The target is a polymer-forming cytoskeletal protein from Cytophagales, possibly a single domain of it.

Target sequence: MFNSNKQNMASEDKQPTGSGSIVSSSTVMIGNIESNDLLRIEGKVNGDILKAPRVIVGSKGEIHGNITCGQLDVEGTIHGNIACKSKVICKSTAKITGEVKAADLKVEAGALINGKISIGSQAGAVVEKK

Starting minibinder, 64 residues: NPNSDFKLEIEFPDGITLTKTKDSYTVSKDGKEPKKLSKKEFKKLLEKQFKKYGMNIDVEFLNQ

Predicted complex (target, then binder):
């Protein structure tokens, strides 16, 4: 059953050794992202994150677009609307402009949020974006 | 004291922390023992802190 099999195991299964994907600090990504794994943004994204179980936006990360995810940890900058199924944590360097929808929100000292915050049991089905 | 219950927790640079749990509103300073607030007091203090730090935020609790 493994014979020449589609070589799925093959090499390619570029299966990342860890679970997760990274947009590096030197990368500018234009377009939308979906992931079934952790997504770590250390560079710039011009587009939406349409689905991810967890998103981490590092201190150099910058997102211009909307984020729909399970959990969000942010140290960098987000311009757009955030719809998280469970928790959003805004670390001390975070800057968010837009709406934040989450079940639970923690904002650490130093973080800046300009816009609207909606907290409640909005599990996942927050927005259908166009 | 675990904060697994919080619905909103905001820490400000002056050491003020405003916390809403299921039906409780509290304020603490520099990690000291929290004091309970009424919902009205919490919103007023939250708005004051937002203005102090230049944050223009409209907060809505979607409590069905």
């Amino acid at each position: 059953m493994f014979n020449s099999n589609k070589q799925n195991m093959a090499s390619e299964d570029k299966q990342p050794t860890g679970s997760g994907s990274i947009v590096s600090s030197s990368t500018v990504m234009i377009g939308n992202i979906e992931s079934n794994d952790l997504l770590r943004i250390e560079g710039k994204v011009n587009g939406d994150i349409l689905k991810a179980p967890r998103v981490i936006v590092g201190s150099k990360g910058e997102i211009h677009g909307n984020i729909t995810c399970g959990q969000l940890d942010v140290e960098g900058t987000i311009h757009g609307n955030i719809a998280c199924k469970s928790k959003v944590i805004c670390k001390s360097t975070a800057k968010i402009t837009g709406e934040v929808k989450a079940a639970d929100l923690k904002v650490e000292a130093g973080a800046l949020i300009n816009g609207k915050i909606s907290i409640g049991s909005q599990a996942g089905a927050v927005v259908e974006k166009k | 004291n675990p904060n697994s219950d919080f619905k909103l927790e905001i820490e400000f640079p002056d050491g003020i922390t405003l916390t809403k749990t299921k039906d409780s509103y509290t304020v603490s300073k520099d990690g000291k023992e929290p004091k309970k607030l009424s919902k009205k007091e919490f919103k007023k203090l939250l708005e004051k802190q937002f203005k102090k730090y230049g944050m223009n935020i409209d907060v809505e609790f979607l409590n069905q």

The site centers on two stretches of the target, Asp104 to Ala109 and Leu112 to Ile119, which pair through backbone hydrogen bonds with the binder's first and fourth strands, respectively. Residues numbered above 100 always belong to the target. Structures and outcomes alike are computed rather than measured, with each replacement's effect inferred from how a structure prediction rates the interface.

Trial 1. The binder's Lys7 pairs its backbone with target Leu105, and Leu8 rests against that same leucine. What does Lys7Ile + Leu8Glu do?

Prediction: The modelled interface deteriorates, and the starting design is kept. The variant cannot be placed reliably. Putting a charge at a hydrophobic contact is a plausible cause, but this trial does not separate the replacements.

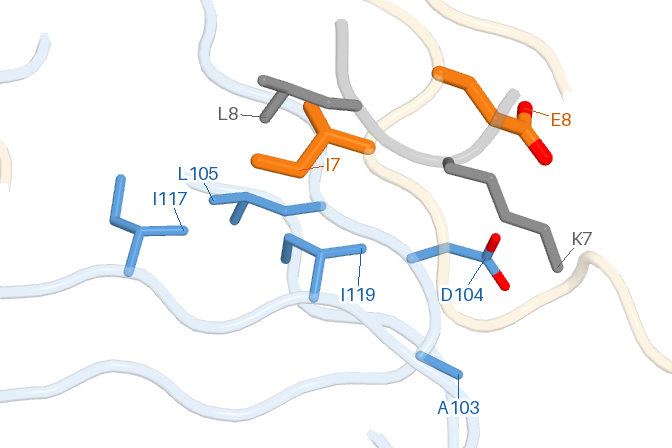
Lys7Ile + Leu8Glu laid onto the earlier pose near Asp104, Leu105 and Ile119, with old side chains gray, new ones orange and target residues blue. These views use one predicted model apiece and draw its polar contacts as dashes; only those that persist from model to model count as bonds in the text.

Trial 2. Glu11, in the first strand, makes backbone bonds with target Val107 and Ala109 and touches Glu108 and Ala109. How does Glu11Tyr fare?

Prediction: It is expected to hurt and is dropped. No dependable binding arrangement emerges, perhaps because the rigid ring fits poorly beside the target's loop.

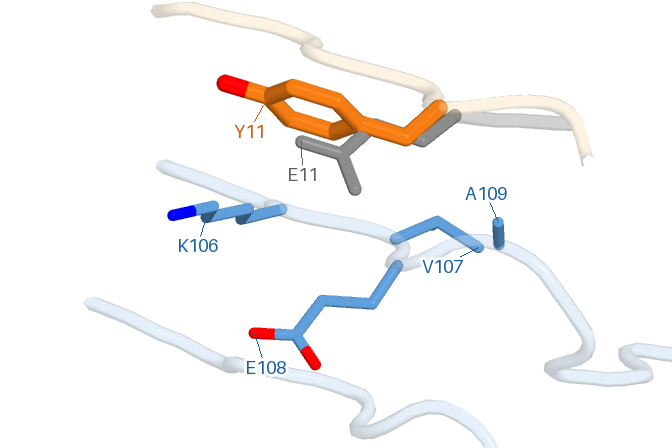
Glu11Tyr beside target Lys106 through Ala109.

Trial 3. What if the same glutamate reverses its charge, as Glu11Arg?

Prediction: Predicted affinity holds about level, and Glu11 stays. Arginine preserves the contacts, although it approaches the positive target Lys106. A negative charge appears dispensable here.

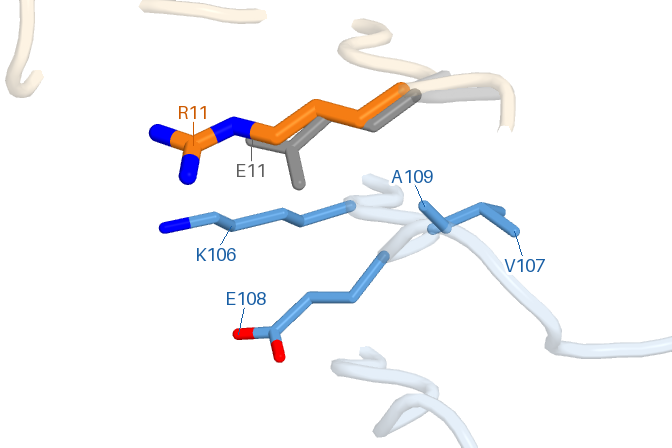
Glu11Arg with target Lys106, Glu108 and Ala109.

Trial 4. Lys7 sits in a loop, backbone-bonded to target Leu105. What does Lys7Ile do alone?

Prediction: It is computed to be neutral and is not kept. The backbone bond survives, and both Ile7 and Leu8 now reach target Ile119. This points to Leu8Glu, alone or in combination, as the problem in trial 1.

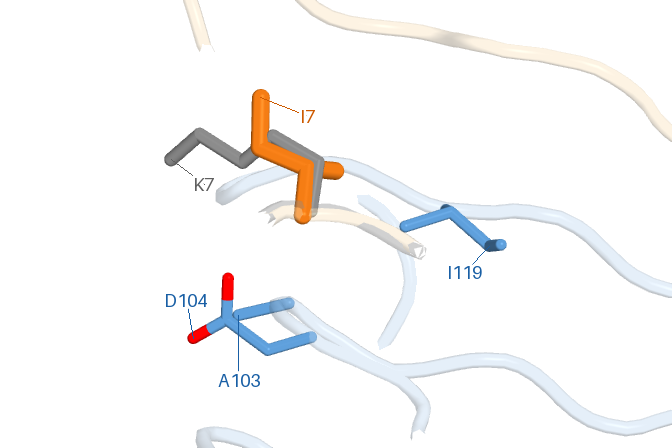
Lys7Ile near target Ala103, Asp104 and Ile119.

Trial 5. Val59, in the fourth strand, touches target Ile117, while loop residue Leu62 touches Ser118 and pairs with Ile119. What follows from Val59Leu + Leu62Glu?

Prediction: The modelled interface rates about the same, so neither is adopted. Leu59 still meets Ile117, and Glu62 keeps the backbone pairing while shifting to Gly120 and Ser121. Both positions seem accommodating.

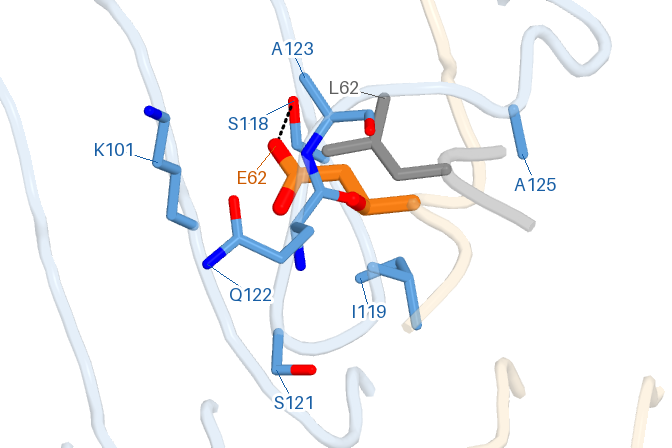
Leu62Glu among target Ser118, Ile119, Ser121 and Ala123.

Trial 6. Phe6, in the loop before the first strand, only grazes target Asp104 and Leu105. What is the effect of Phe6Gly?

Prediction: Predicted affinity rises sharply, making this the best design so far. Gly6 has only faint contact with Ala103, Asp104, Ile119 and Gly120, which does not explain the gain. Removing the ring and freeing the backbone may let the adjoining strand settle against the target.

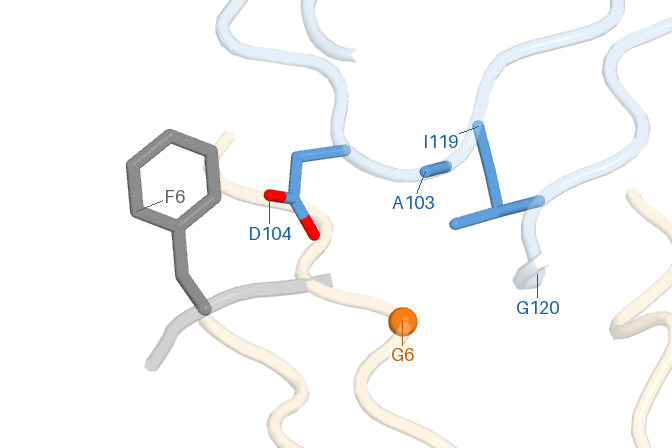
Phe6Gly, with the old binder laid onto the new pose, near target Ala103, Asp104, Ile119 and Gly120.

Trial 7. With Gly6 in place, Lys7 leans on target Asp104 and bonds through its backbone to Asp104 and Leu105. What about a second glycine, Lys7Gly?

Prediction: This is predicted to destabilize the complex, so Lys7 remains. The binder docks differently, with Gly7 pairing with target Gly115. Consecutive glycines may leave the segment too loose to hold its alignment.

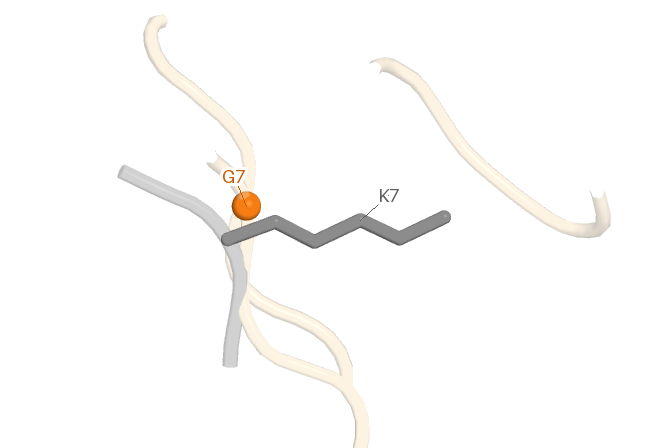
Lys7Gly, with the old binder laid onto the new pose and no target residue close enough to draw.

Trial 8. Glu9 pairs with target Leu105 and Val107 and lies against Lys106; Leu62 still meets Ser118 and Ile119. How does Glu9Leu + Leu62Thr compare?

Prediction: Expected affinity hardly moves, and the pair is set aside. Leu9 reproduces the glutamate's contacts. Thr62 loses Ser118 but keeps the pairing and adds a hydrogen bond to the Ile119 backbone. Main-chain bonding probably matters most at these positions.

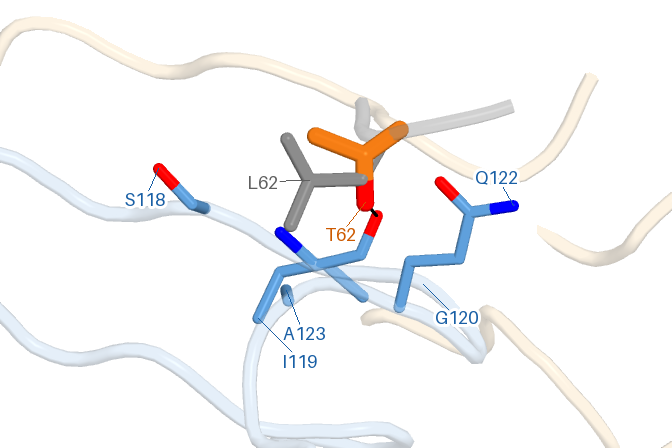
Leu62Thr beside target Ser118, Ile119 and Gly120.

Trial 9. Asp58, in the fourth strand, makes backbone bonds with target Gly115 and Ile117. What does lengthening it, as Asp58Glu, do?

Prediction: The modelled interface improves greatly, and the replacement is carried forward. Glu58 retains those bonds and now lies against target Lys116, although binder Pro13 loses contact with Ala109. The extra methylene probably supplies the reach to meet the lysine. Their charges are complementary, but no salt bridge is seen.

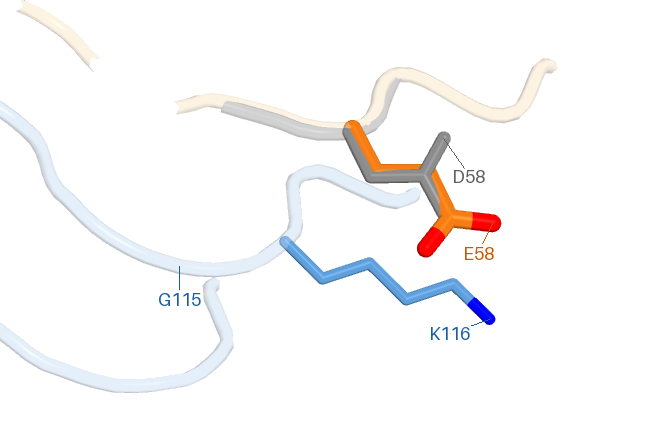
Asp58Glu next to target Gly115 and Lys116.

Trial 10. Ile57 nestles against target Ile113 and Ile117, whereas loop residue Asn63 has no consistent partner. What comes of Ile57Val + Asn63Asp?

Prediction: The pair is computed to be favorable and joins the best design so far. Val57 holds both isoleucines, and Asp63 brushes Ile119. Elsewhere in the binder, Pro13 regains Ala109, Met55 gains Ile113 and Phe61 loses Ile119. A smaller side chain may let the hydrophobic cluster readjust, but neither replacement can be credited alone.

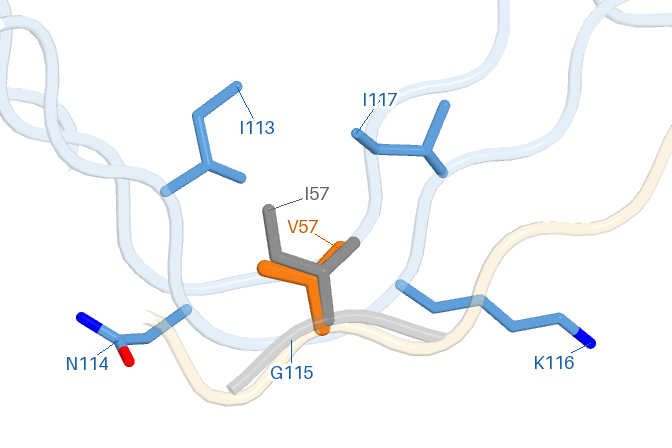
Ile57Val with target Ile113 through Ile117.

Trial 11. Glu11 runs along target Val107 to Ala109, and Pro13, in the following loop, touches Ala109. What does Glu11Asp + Pro13Leu change?

Prediction: Computed affinity is much the same, and neither is retained. Asp11 keeps the old contacts, Leu13 adds Gly110, and binder Val57 picks up Lys116. Extra contact with this target loop seems to offer little.

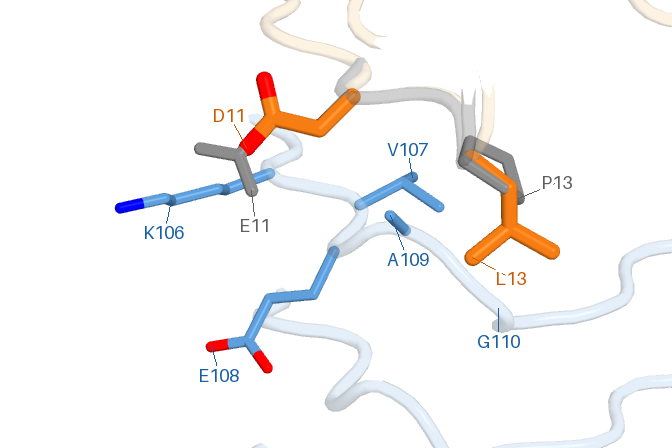
Glu11Asp + Pro13Leu along target Lys106 through Gly110.

Trial 12. Glu11 still contacts target Val107, Glu108 and Ala109. How does Glu11Arg behave in the best design so far?

Prediction: Again it is expected neither to help nor to hurt, and glutamate stays. Arginine sits near the like-charged Lys106, but the intact backbone bonds probably count for more.

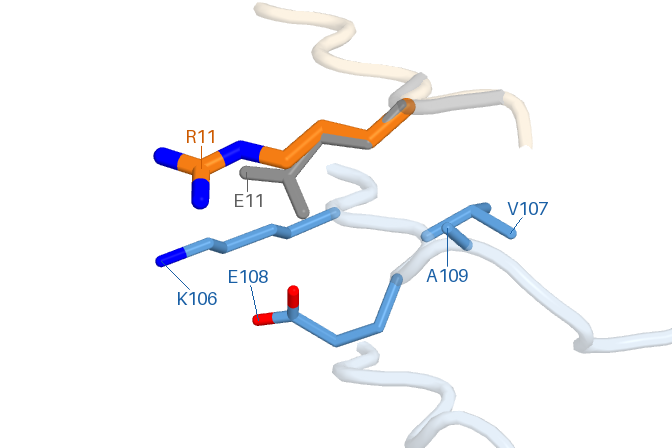
Glu11Arg near target Lys106, Val107, Glu108 and Ala109.

Trial 13. The backbone of Asn56 bonds to target Asn114 and Gly115, and Val59 rests on Ile117. What happens with Asn56Ser + Val59Tyr?

Prediction: The complex's predicted stability is essentially unchanged, so both are left out. Ser56 keeps the backbone bonds, while Tyr59 only skims Ile117. Binder Asp5 gains Ser121, Glu60 gains Ser118 and Pro13 loses Ala109, changes that may offset one another.

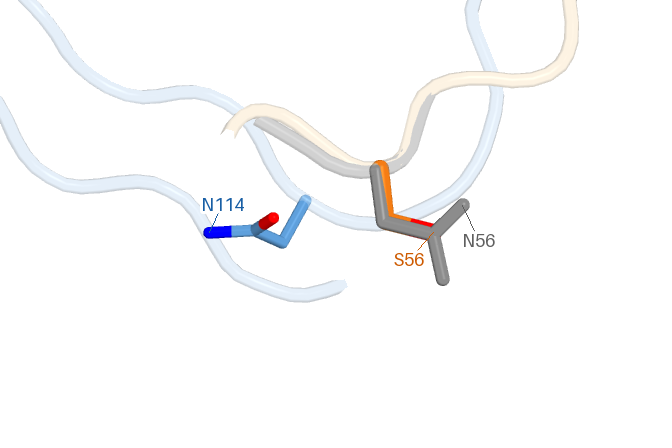
Asn56Ser beside target Asn114.

Trial 14. Tyr53, in the binder's helix, lightly touches target Leu112, and Glu58 lies along Lys116. What is the result of Tyr53Ile + Glu58Tyr?

Prediction: Predicted affinity falls, and the pair is discarded. Ile53 makes no lasting contact, while Tyr58 keeps the backbone bonds and the Lys116 contact. Val57 gains Lys116, and Pro13 loses Ala109. Losing the negative charge near the lysine could be responsible, as could the change in the helix.

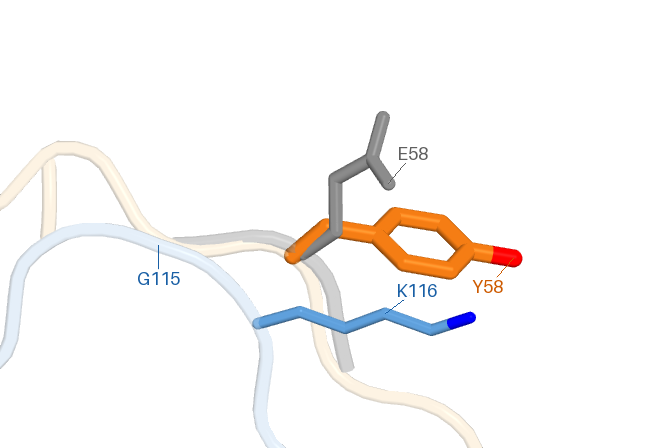
Glu58Tyr with target Gly115 and Lys116.

Trial 15. Glu60 forms a salt bridge with target Lys116 and pairs with Ile117 and Ile119. What does shortening it, as Glu60Asp, do?

Prediction: The replacement is computed to make little difference and is not adopted. Asp60 maintains these interactions and adds Ser118, while Pro13 loses Ala109. Either acid apparently reaches the lysine from here.

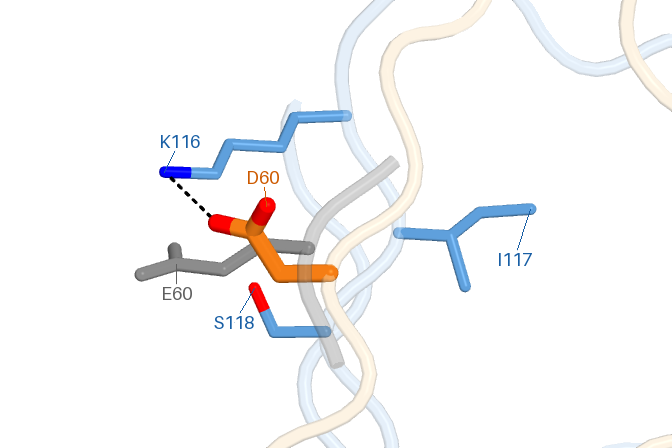
Glu60Asp near target Lys116, Ile117 and Ser118.

Trial 16. Loop residue Gly54 just reaches target Asn114, and Glu60 has its salt bridge to Lys116. How does Gly54His + Glu60Tyr fare?

Prediction: The modelled interface neither improves nor deteriorates appreciably, and the best design so far stands. His54 remains marginal. Tyr60 gives up the salt bridge but keeps the backbone pairing and still touches Lys116. Binder Asp63 gains contact with Gly120 and hydrogen bonds to Ser121, which may compensate.

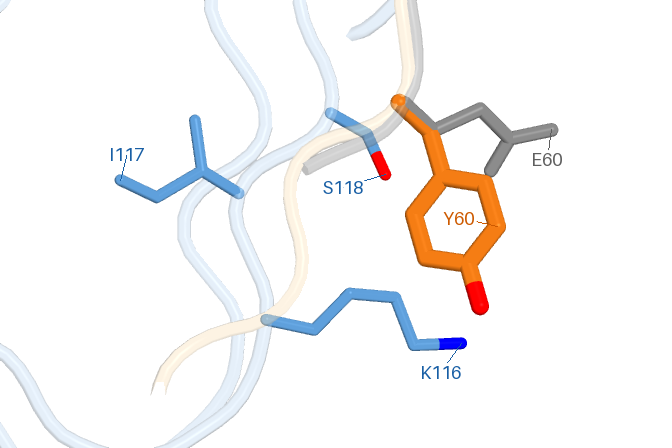
Glu60Tyr alongside target Lys116, Ile117 and Ser118.

Trial 17. Leu62 touches target Ser118 and Ala123 and pairs with Ile119. What follows from Leu62Ala?

Prediction: Predicted affinity stays about level, and leucine is retained. Ala62 keeps only the backbone pairing, Glu60 gains Ser118 and Val59 loses Ile117. The leucine side chain seems to contribute little.

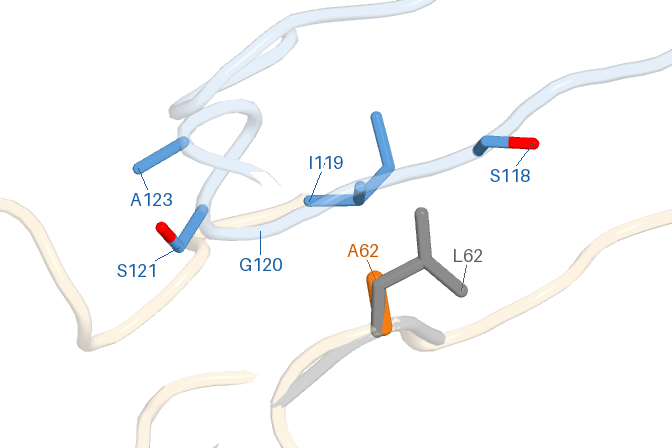
Leu62Ala among target Ser118, Ile119 and Ala123.

The best design overall comes from trial 10 and carries Phe6Gly + Ile57Val + Asp58Glu + Asn63Asp. Its predicted affinity is far above that of the start, and its interface is modelled with confidence. In it, the backbone of Gly6 bonds to target Ala103 and Asp104.

Final sequence: NPNSDGKLEIEFPDGITLTKTKDSYTVSKDGKEPKKLSKKEFKKLLEKQFKKYGMNVEVEFLDQ

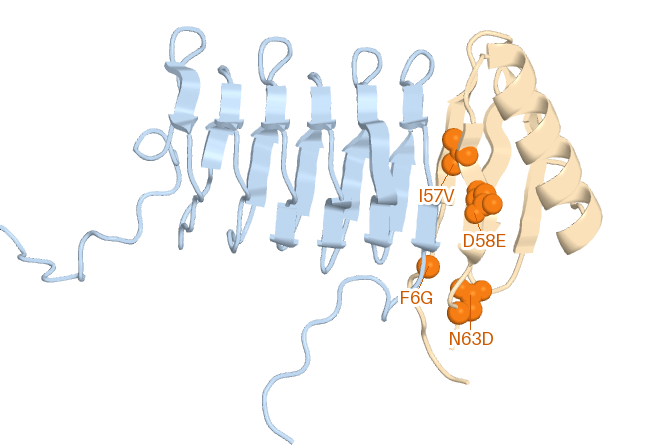
The whole final complex, with the target pale blue, the binder pale orange and side chains that differ from the start as orange spheres.

The predictions favor a binder that pairs its backbone with both target stretches, through positions 6, 7, 9 and 11 on one side and 56, 58, 60 and 62 on the other. Hydrophobic side chains at 8 and 10 cover target Leu105 and Val107, and those at 55, 57 and 59 meet Leu112, Ile113 and Ile117. The clearest preferences are glycine over phenylalanine at 6 and glutamate over aspartate at 58, beside target Lys116. Val57 and Asp63 are favored as a pair, while positions 9, 59, 60 and 62 tolerate the alternatives tried, and 11 accepts either charge. The predictions argue against a second glycine at 7 and tyrosine at 11. Less certainly, because the evidence comes from paired replacements, they also disfavor glutamate at 8 and the combination of isoleucine at 53 with tyrosine at 58.